The binder covers a mostly helical patch on the host cell attachment protein from Sphingomonadales. Small alanines and glycines line the middle of the patch, with a leucine toward one end and charged or polar side chains around the edges.

The target sequence, which may be one domain of the protein: MQLPHDTHVAVADGNRFVLFRNDGDEGLINLVDASSPDVDTTNRGGAKPEPRDLDERGHAAGVAAFLNKLVLGNEVEKLLIIADPNTLGVMRSHYHGELEKRLVGEIAKTLTNSDTSQIEQAITAA

The starting design is a 65-residue minibinder that meets this surface with two helices joined by a loop: SDELEELFEQLSDEALDQFFRQLQEIRRENGGTISDEEIDQLFRQFNERLDAYYEREREKAKASQ

Predicted complex (target, then binder):
Amino acid sequence: MQLPHDTHVAVADGNRFVLFRNDGDEGLINLVDASSPDVDTTNRGGAKPEPRDLDERGHAAGVAAFLNKLVLGNEVEKLLIIADPNTLGVMRSHYHGELEKRLVGEIAKTLTNSDTSQIEQAITAA
Amino acid sequence: SDELEELFEQLSDEALDQFFRQLQEIRRENGGTISDEEIDQLFRQFNERLDAYYEREREKAKASQ
């Protein structure tokens, strides 16, 4: 797919989440890190992290909640979501209507361990 | 208006923190699991809070016109 400039790219799986932004244009994707220390969902709420394998649905729900917040705060104008099918399934159930309007696509793949070049190639091929 | 944008971010961040605390508390009470209905209930409460904050920003924008 072609990806508009300034589109945010959320990459998640059952226990990880990274946020990128396309600093390039539709013909030349250039993903830069858009995560900040404030977006760390593993420790929100003041509780100790739980074992990741025991709470993948909770993690997916937390990512969706965080993305809803970003969209309603107008920090994200266009969004691409990349996650494995199970994580996407949980997230889809809880998208706010404003997120749905700004969603440019979904890619059902596990890319959280991939470097940015591999993610860019997956978006191009999609 | 920058101060109000910071307030929205603070309030929505607090709502997100409460979402995570409630999620963890439900899991603890359920022995490490959470049902789809419980997740749905958390999201209804969370999205209502976000909508309330979002609607407040819209009303302020109208009042400044």

Every structure and binding change here is a computational prediction, with no experimental observation behind it. Each variant is built from the working design, meaning the best one so far, and compared with it. Mutations are always in the binder.

Q: Is the variant with Asp17→Phe, Arg27→Lys and Phe46→Trp predicted to be affinity-enhancing, affinity-reducing or neutral?

A: Strongly affinity-reducing in the prediction, so it is set aside. Originally, Asp17 and Arg27 form salt bridges with the target's Arg44 and Asp55, respectively, while Phe46 rests on its Ala65. The variant cannot be placed reliably on the target, and no single mutation can be blamed.

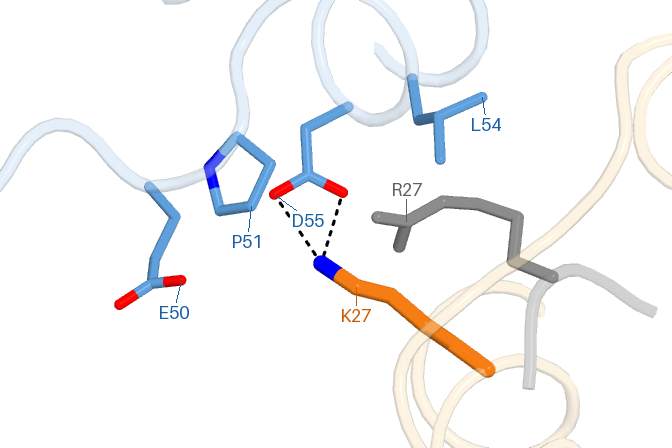
Arg27→Lys near target Leu54 and Asp55, with the old side chain gray, the new one orange and target residues blue. In every panel, a dashed line is a polar contact in that particular model; some don't hold up in repeat predictions, and the text doesn't count them.

Q: For predicted binding, is Ile34→Leu with Phe43→Glu an upgrade or a downgrade?

A: A large downgrade, with no dependable model of the complex. In the working design, Ile34 hydrogen-bonds through its backbone to target Arg57, and Phe43 covers target Ala61, Ala64, Ala65 and His94. Putting a charge against those alanines is probably costly, though the loop mutation may contribute.

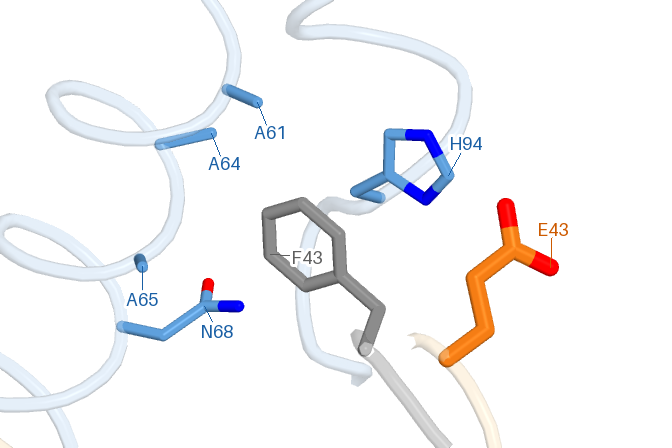
Phe43→Glu, overlaid on the earlier pose, beside target Ala61, Ala64, Ala65 and His94.

Q: Is modelled binding impaired by Leu23→Pro?

A: Yes, severely. Leu23, in the binder's first helix, lies against target Gly58, whereas the variant finds no convincing placement. Proline lacks the backbone hydrogen that helical bonding needs, so it likely distorts the helix.

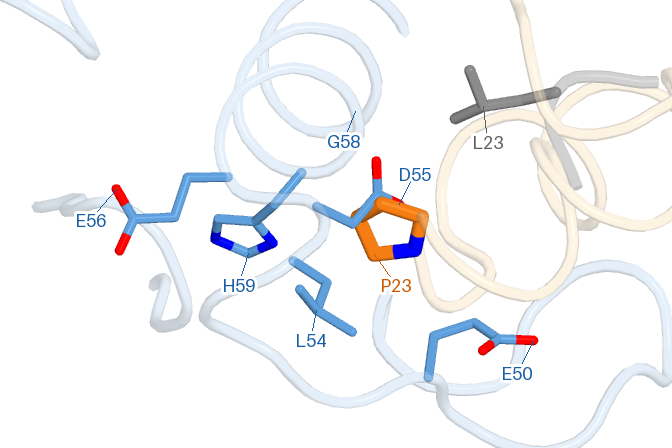
Leu23→Pro, overlaid on the earlier pose, near target Leu54, Asp55 and Gly58.

Q: Assume Asp36→Ala is introduced. Is binding predicted to drop?

A: No, it's predicted to rise, and this becomes the working design. Early in the second helix, Asp36 gives up a salt bridge with target Arg57, which alanine only grazes. Binder Asp13 also loses its packing against target Lys69. These contacts don't explain the gain, though alanine's preference for helices might.

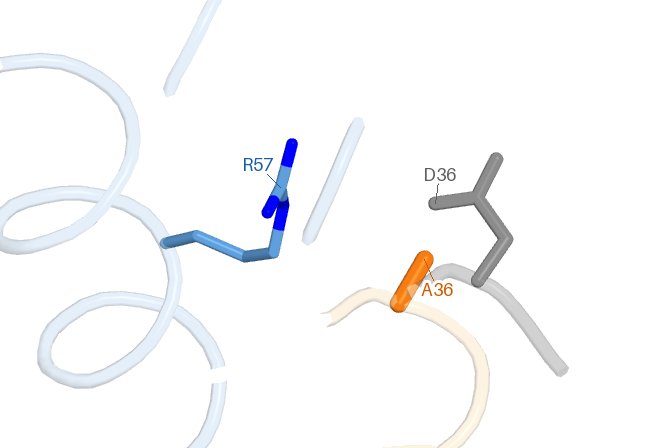
Asp36→Ala beside target Arg57.

Q: Does Arg27→Gln with Ile39→Val enhance predicted affinity, reduce it or leave it alone?

A: It enhances predicted affinity, and both mutations are kept. Position 27 trades a salt bridge with target Asp55 for hydrogen bonds to the backbone of Asp53 and Asp55, plus contact with Leu54. Binder Phe20 and Leu23 now reach that leucine too. The smaller Val39 retains target Arg57 and His94 but loses Ala61. A closer fit to the target loop may be the benefit, although neither mutation is tested alone.

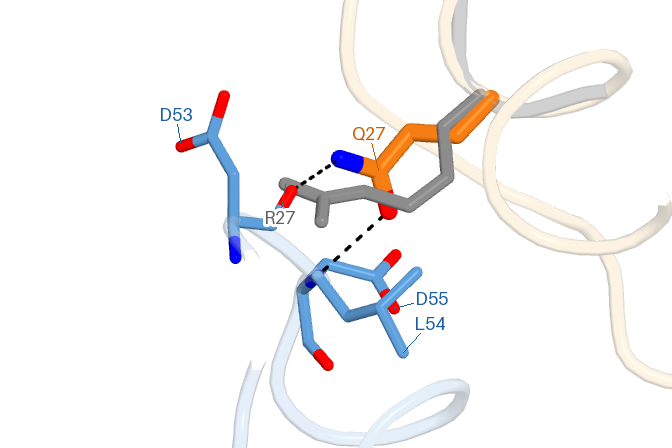
Arg27→Gln by target Asp53, Leu54 and Asp55, with the old binder overlaid on the new pose.

Q: Is the variant with Glu9→Met and Glu57→Met a step up or down for binding?

A: A predicted step up, and both carry forward. Glu9 forms a salt bridge with target Lys69 but also sits near the negatively charged Glu75. Methionine lies against both, plausibly relieving repulsion. Binder position 57 goes from no lasting contact to brushing target Leu72 and Asn74, so it may share the credit.

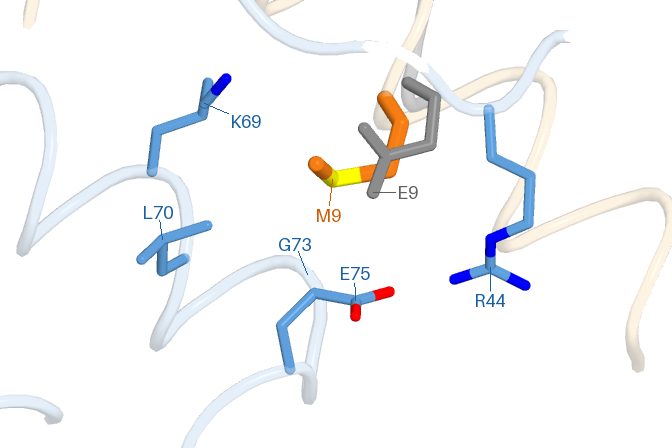
Glu9→Met near target Lys69 and Glu75.

Q: Do Phe20→Leu, Asn30→Gly and Phe46→Tyr together impair binding?

A: Not at all; predicted binding is enhanced, and all three join the working design. Tyr46 keeps the ring contact with target Ala65 and adds a hydrogen bond to its backbone. Leu20 retains target Arg52 but gives up Pro49, Leu54 and Gly62. Position 30 has no persistent contact either way, though glycine may suit the end of a helix. The three effects cannot be separated.

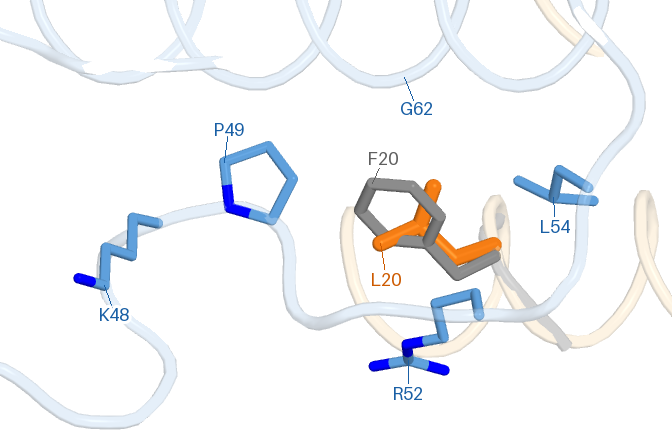
Phe20→Leu among target Pro49, Arg52, Leu54 and Gly62.

Q: Suppose Asp17→Glu, Leu20→Met and Asp51→Thr go in. Is binding expected to fall?

A: No, it's expected to stay about level, so the working design stands. Position 17 swaps its salt bridge, by now with target Arg52, for contact with Ala47. Position 20 moves from target Arg52 to Gly62, and Thr51 preserves a hydrogen bond to target His96. Binder Asn47 gains one to the backbone of target His94, so gains may offset losses.

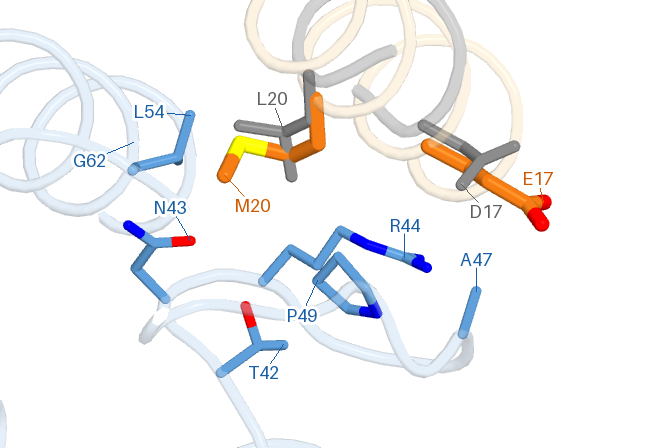
Leu20→Met and Asp17→Glu near target Arg44, Ala47 and Gly62.

Q: How should Tyr46→Thr be classified: affinity-enhancing, affinity-reducing or neutral?

A: Sharply affinity-reducing, as modelled. Tyrosine leans on target Ala65 and bonds to its backbone, while threonine makes no sustained contact. Binder Val39 also loses target His94, and Asn47 and Leu50 both lose target Asn68. A hydroxyl on a short side chain apparently cannot replace the ring's reach and bulk.

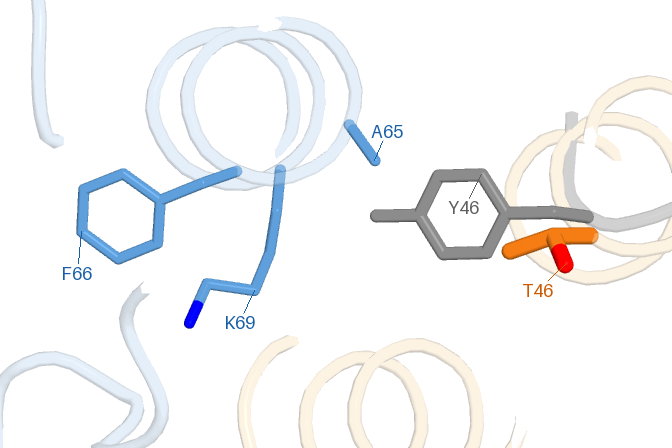
Tyr46→Thr beside target Ala65, Phe66 and Lys69.

Q: Is Asp17→Leu with Asp40→Tyr a binding upgrade or downgrade?

A: A major predicted downgrade, leaving the binder's placement uncertain. Leucine cannot reproduce Asp17's salt bridge to target Arg52, and tyrosine adds bulk where Asp40 only skims target His94. The earlier Glu17 variant loses that bridge without an overall penalty, so the bridge alone seems an incomplete explanation.

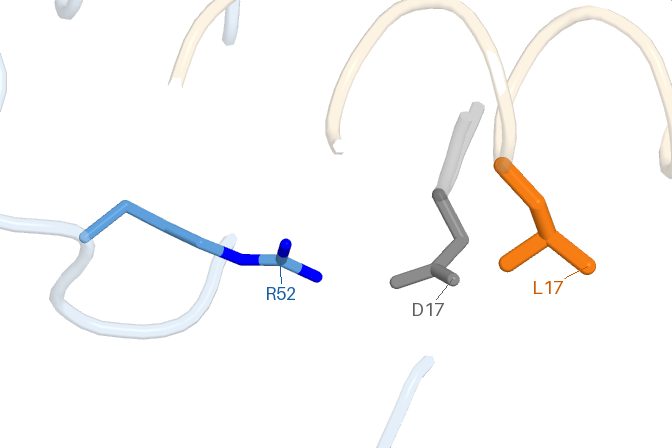
Asp17→Leu, overlaid on the earlier pose, beside target Arg52.

Q: Does binding suffer with Ser12→Gln and Phe19→Asn?

A: Yes, it's predicted to suffer badly, and no trustworthy complex emerges. Ser12 sits against target Lys69, and Phe19 covers target Ala61 and Ala65. A small polar amide is probably a poor partner for those methyl groups, though crowding from Gln12 could also matter.

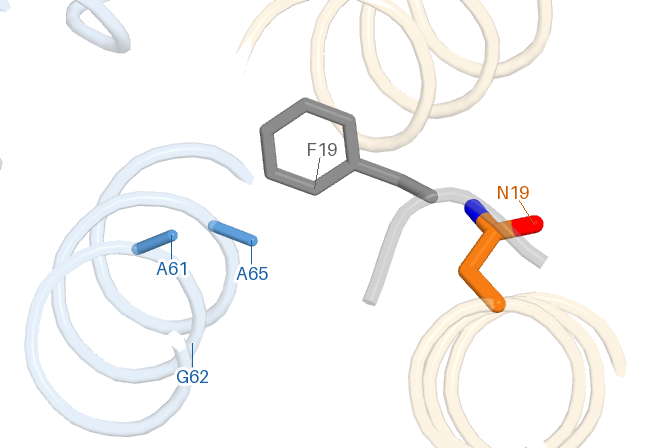
Phe19→Asn by target Ala61, Gly62 and Ala65.

Q: If Ser35→Met and Phe43→Tyr are introduced, is binding predicted to drop?

A: Yes, it's predicted to drop. Loop position 35 only grazes target Arg57 in either form. Tyr43 gains hydrogen bonds to target Asn68 and the backbone of Ala65 and His94, but loses phenylalanine's contact with Ala61 and Ala64. The new bonds may not repay that lost nonpolar cover, although Met35 cannot be ruled out.

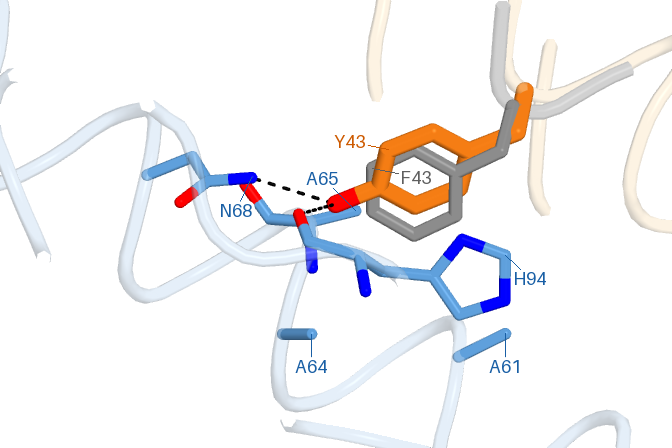
Phe43→Tyr among target Ala61, Ala64, Ala65, Asn68 and His94.

Q: Does Ile34→Asp with Leu50→Ala count as enhancing, reducing or neutral for affinity?

A: Greatly reducing, by prediction. Position 34 loses its backbone hydrogen bonds to target Asp55 and Arg57. Leu50 spans target Asn68, Lys69 and Leu72, whereas alanine scarcely reaches Leu72. Binder Glu5, Met9 and Ala36 shed contacts too, though Leu23 regains target Gly58. Two separate parts of the interface seem to loosen at once.

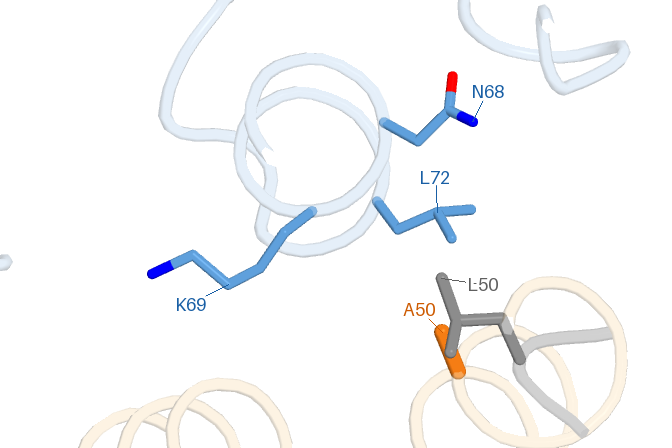
Leu50→Ala beside target Asn68, Lys69 and Leu72.

Q: For modelled binding, is Asp51→Glu an upgrade or a downgrade?

A: Neither; it's a sideways move, and Asp51 stays. Both acids hydrogen-bond to target His96, suggesting that this spot on the second helix accommodates the extra length.

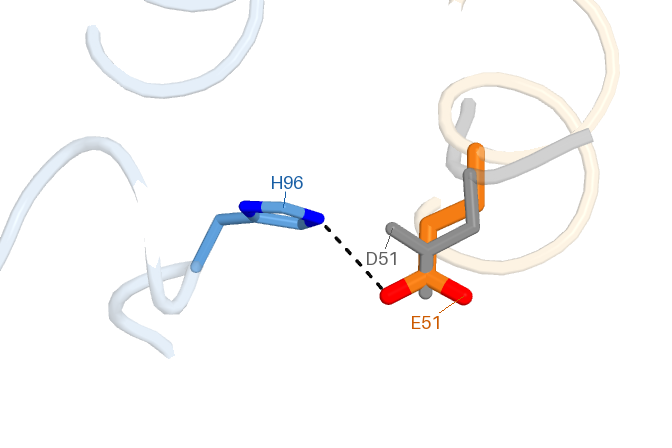
Asp51→Glu beside target His96.

Q: Is binding impaired by Phe8→Ser?

A: Yes, predicted binding is impaired. Phe8, early in the first helix, lies over target Leu72 and Gly73, while serine holds no stable contact. Binder Glu5 and Met9 also lose interactions. Binder Tyr54 gains contact with target Gly73 and a hydrogen bond to Leu72's backbone, apparently too little to replace the ring.

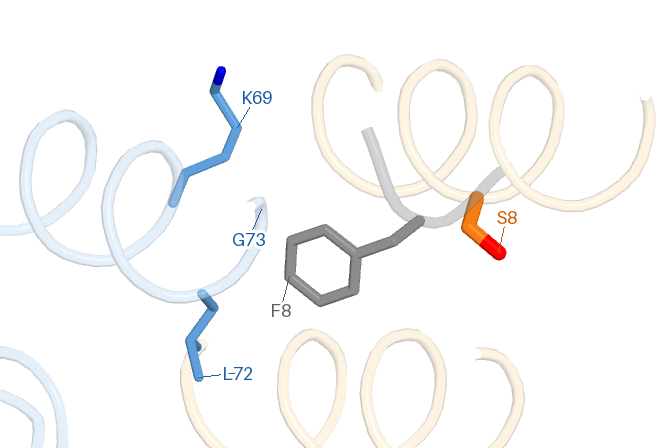
Phe8→Ser near target Lys69, Leu72 and Gly73.

Q: Assume Asp40→Glu and Asp51→Ser are made. Is binding expected to weaken?

A: No, it's expected to hold roughly steady, and neither is adopted. Position 40 still only brushes target His94, serine maintains the hydrogen bond to target His96, and binder Asn47 adds one to His94's backbone. These polar contacts appear forgiving.

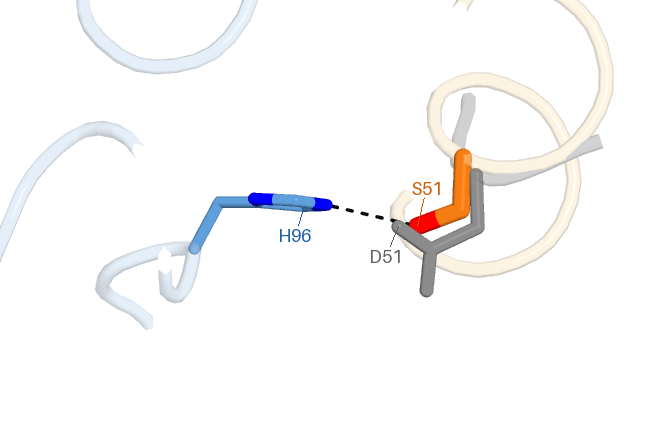
Asp51→Ser beside target His96.

The best design overall carries Glu9→Met, Phe20→Leu, Arg27→Gln, Asn30→Gly, Asp36→Ala, Ile39→Val, Phe46→Tyr and Glu57→Met. It is predicted to bind far better than the start, with a confidently modelled interface.

Its sequence: SDELEELFMQLSDEALDQFLRQLQEIQREGGGTISAEEVDQLFRQYNERLDAYYERMREKAKASQ

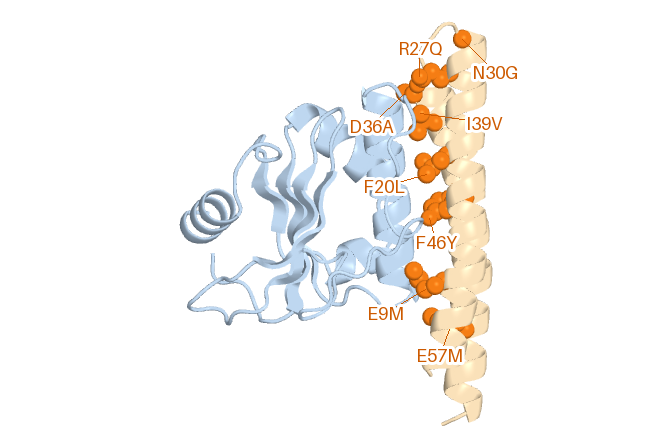
The final complex, with the target pale blue, the binder pale orange and side chains that differ from the start as orange spheres.

So what does this target want? The predictions favor large nonpolar side chains over its helical face: binder Phe19 and Phe43 on the alanines, Leu16 beside them, and Phe8 and Leu50 around target Leu72. At binder position 46 they favor tyrosine, which both covers target Ala65 and bonds to its backbone. Single mutations support the rings at 8 and 46, while the evidence for 19, 43 and 50 comes from combined changes, and Leu16 is untested.

At the edges, the favored designs often use uncharged residues in place of salt bridges: Met9 near target Glu75, Gln27 along the target loop's backbone, and Ala36 by target Arg57. Binder position 51 accepts several hydrogen-bonding side chains opposite target His96.

The predictions argue against proline within the first helix, and against shrinking the main nonpolar contacts or putting charge among them. More tentatively, they favor keeping an acid at 17 and isoleucine at 34, and avoiding extra hydrogen bonds that come at the price of uncovering the target's alanines.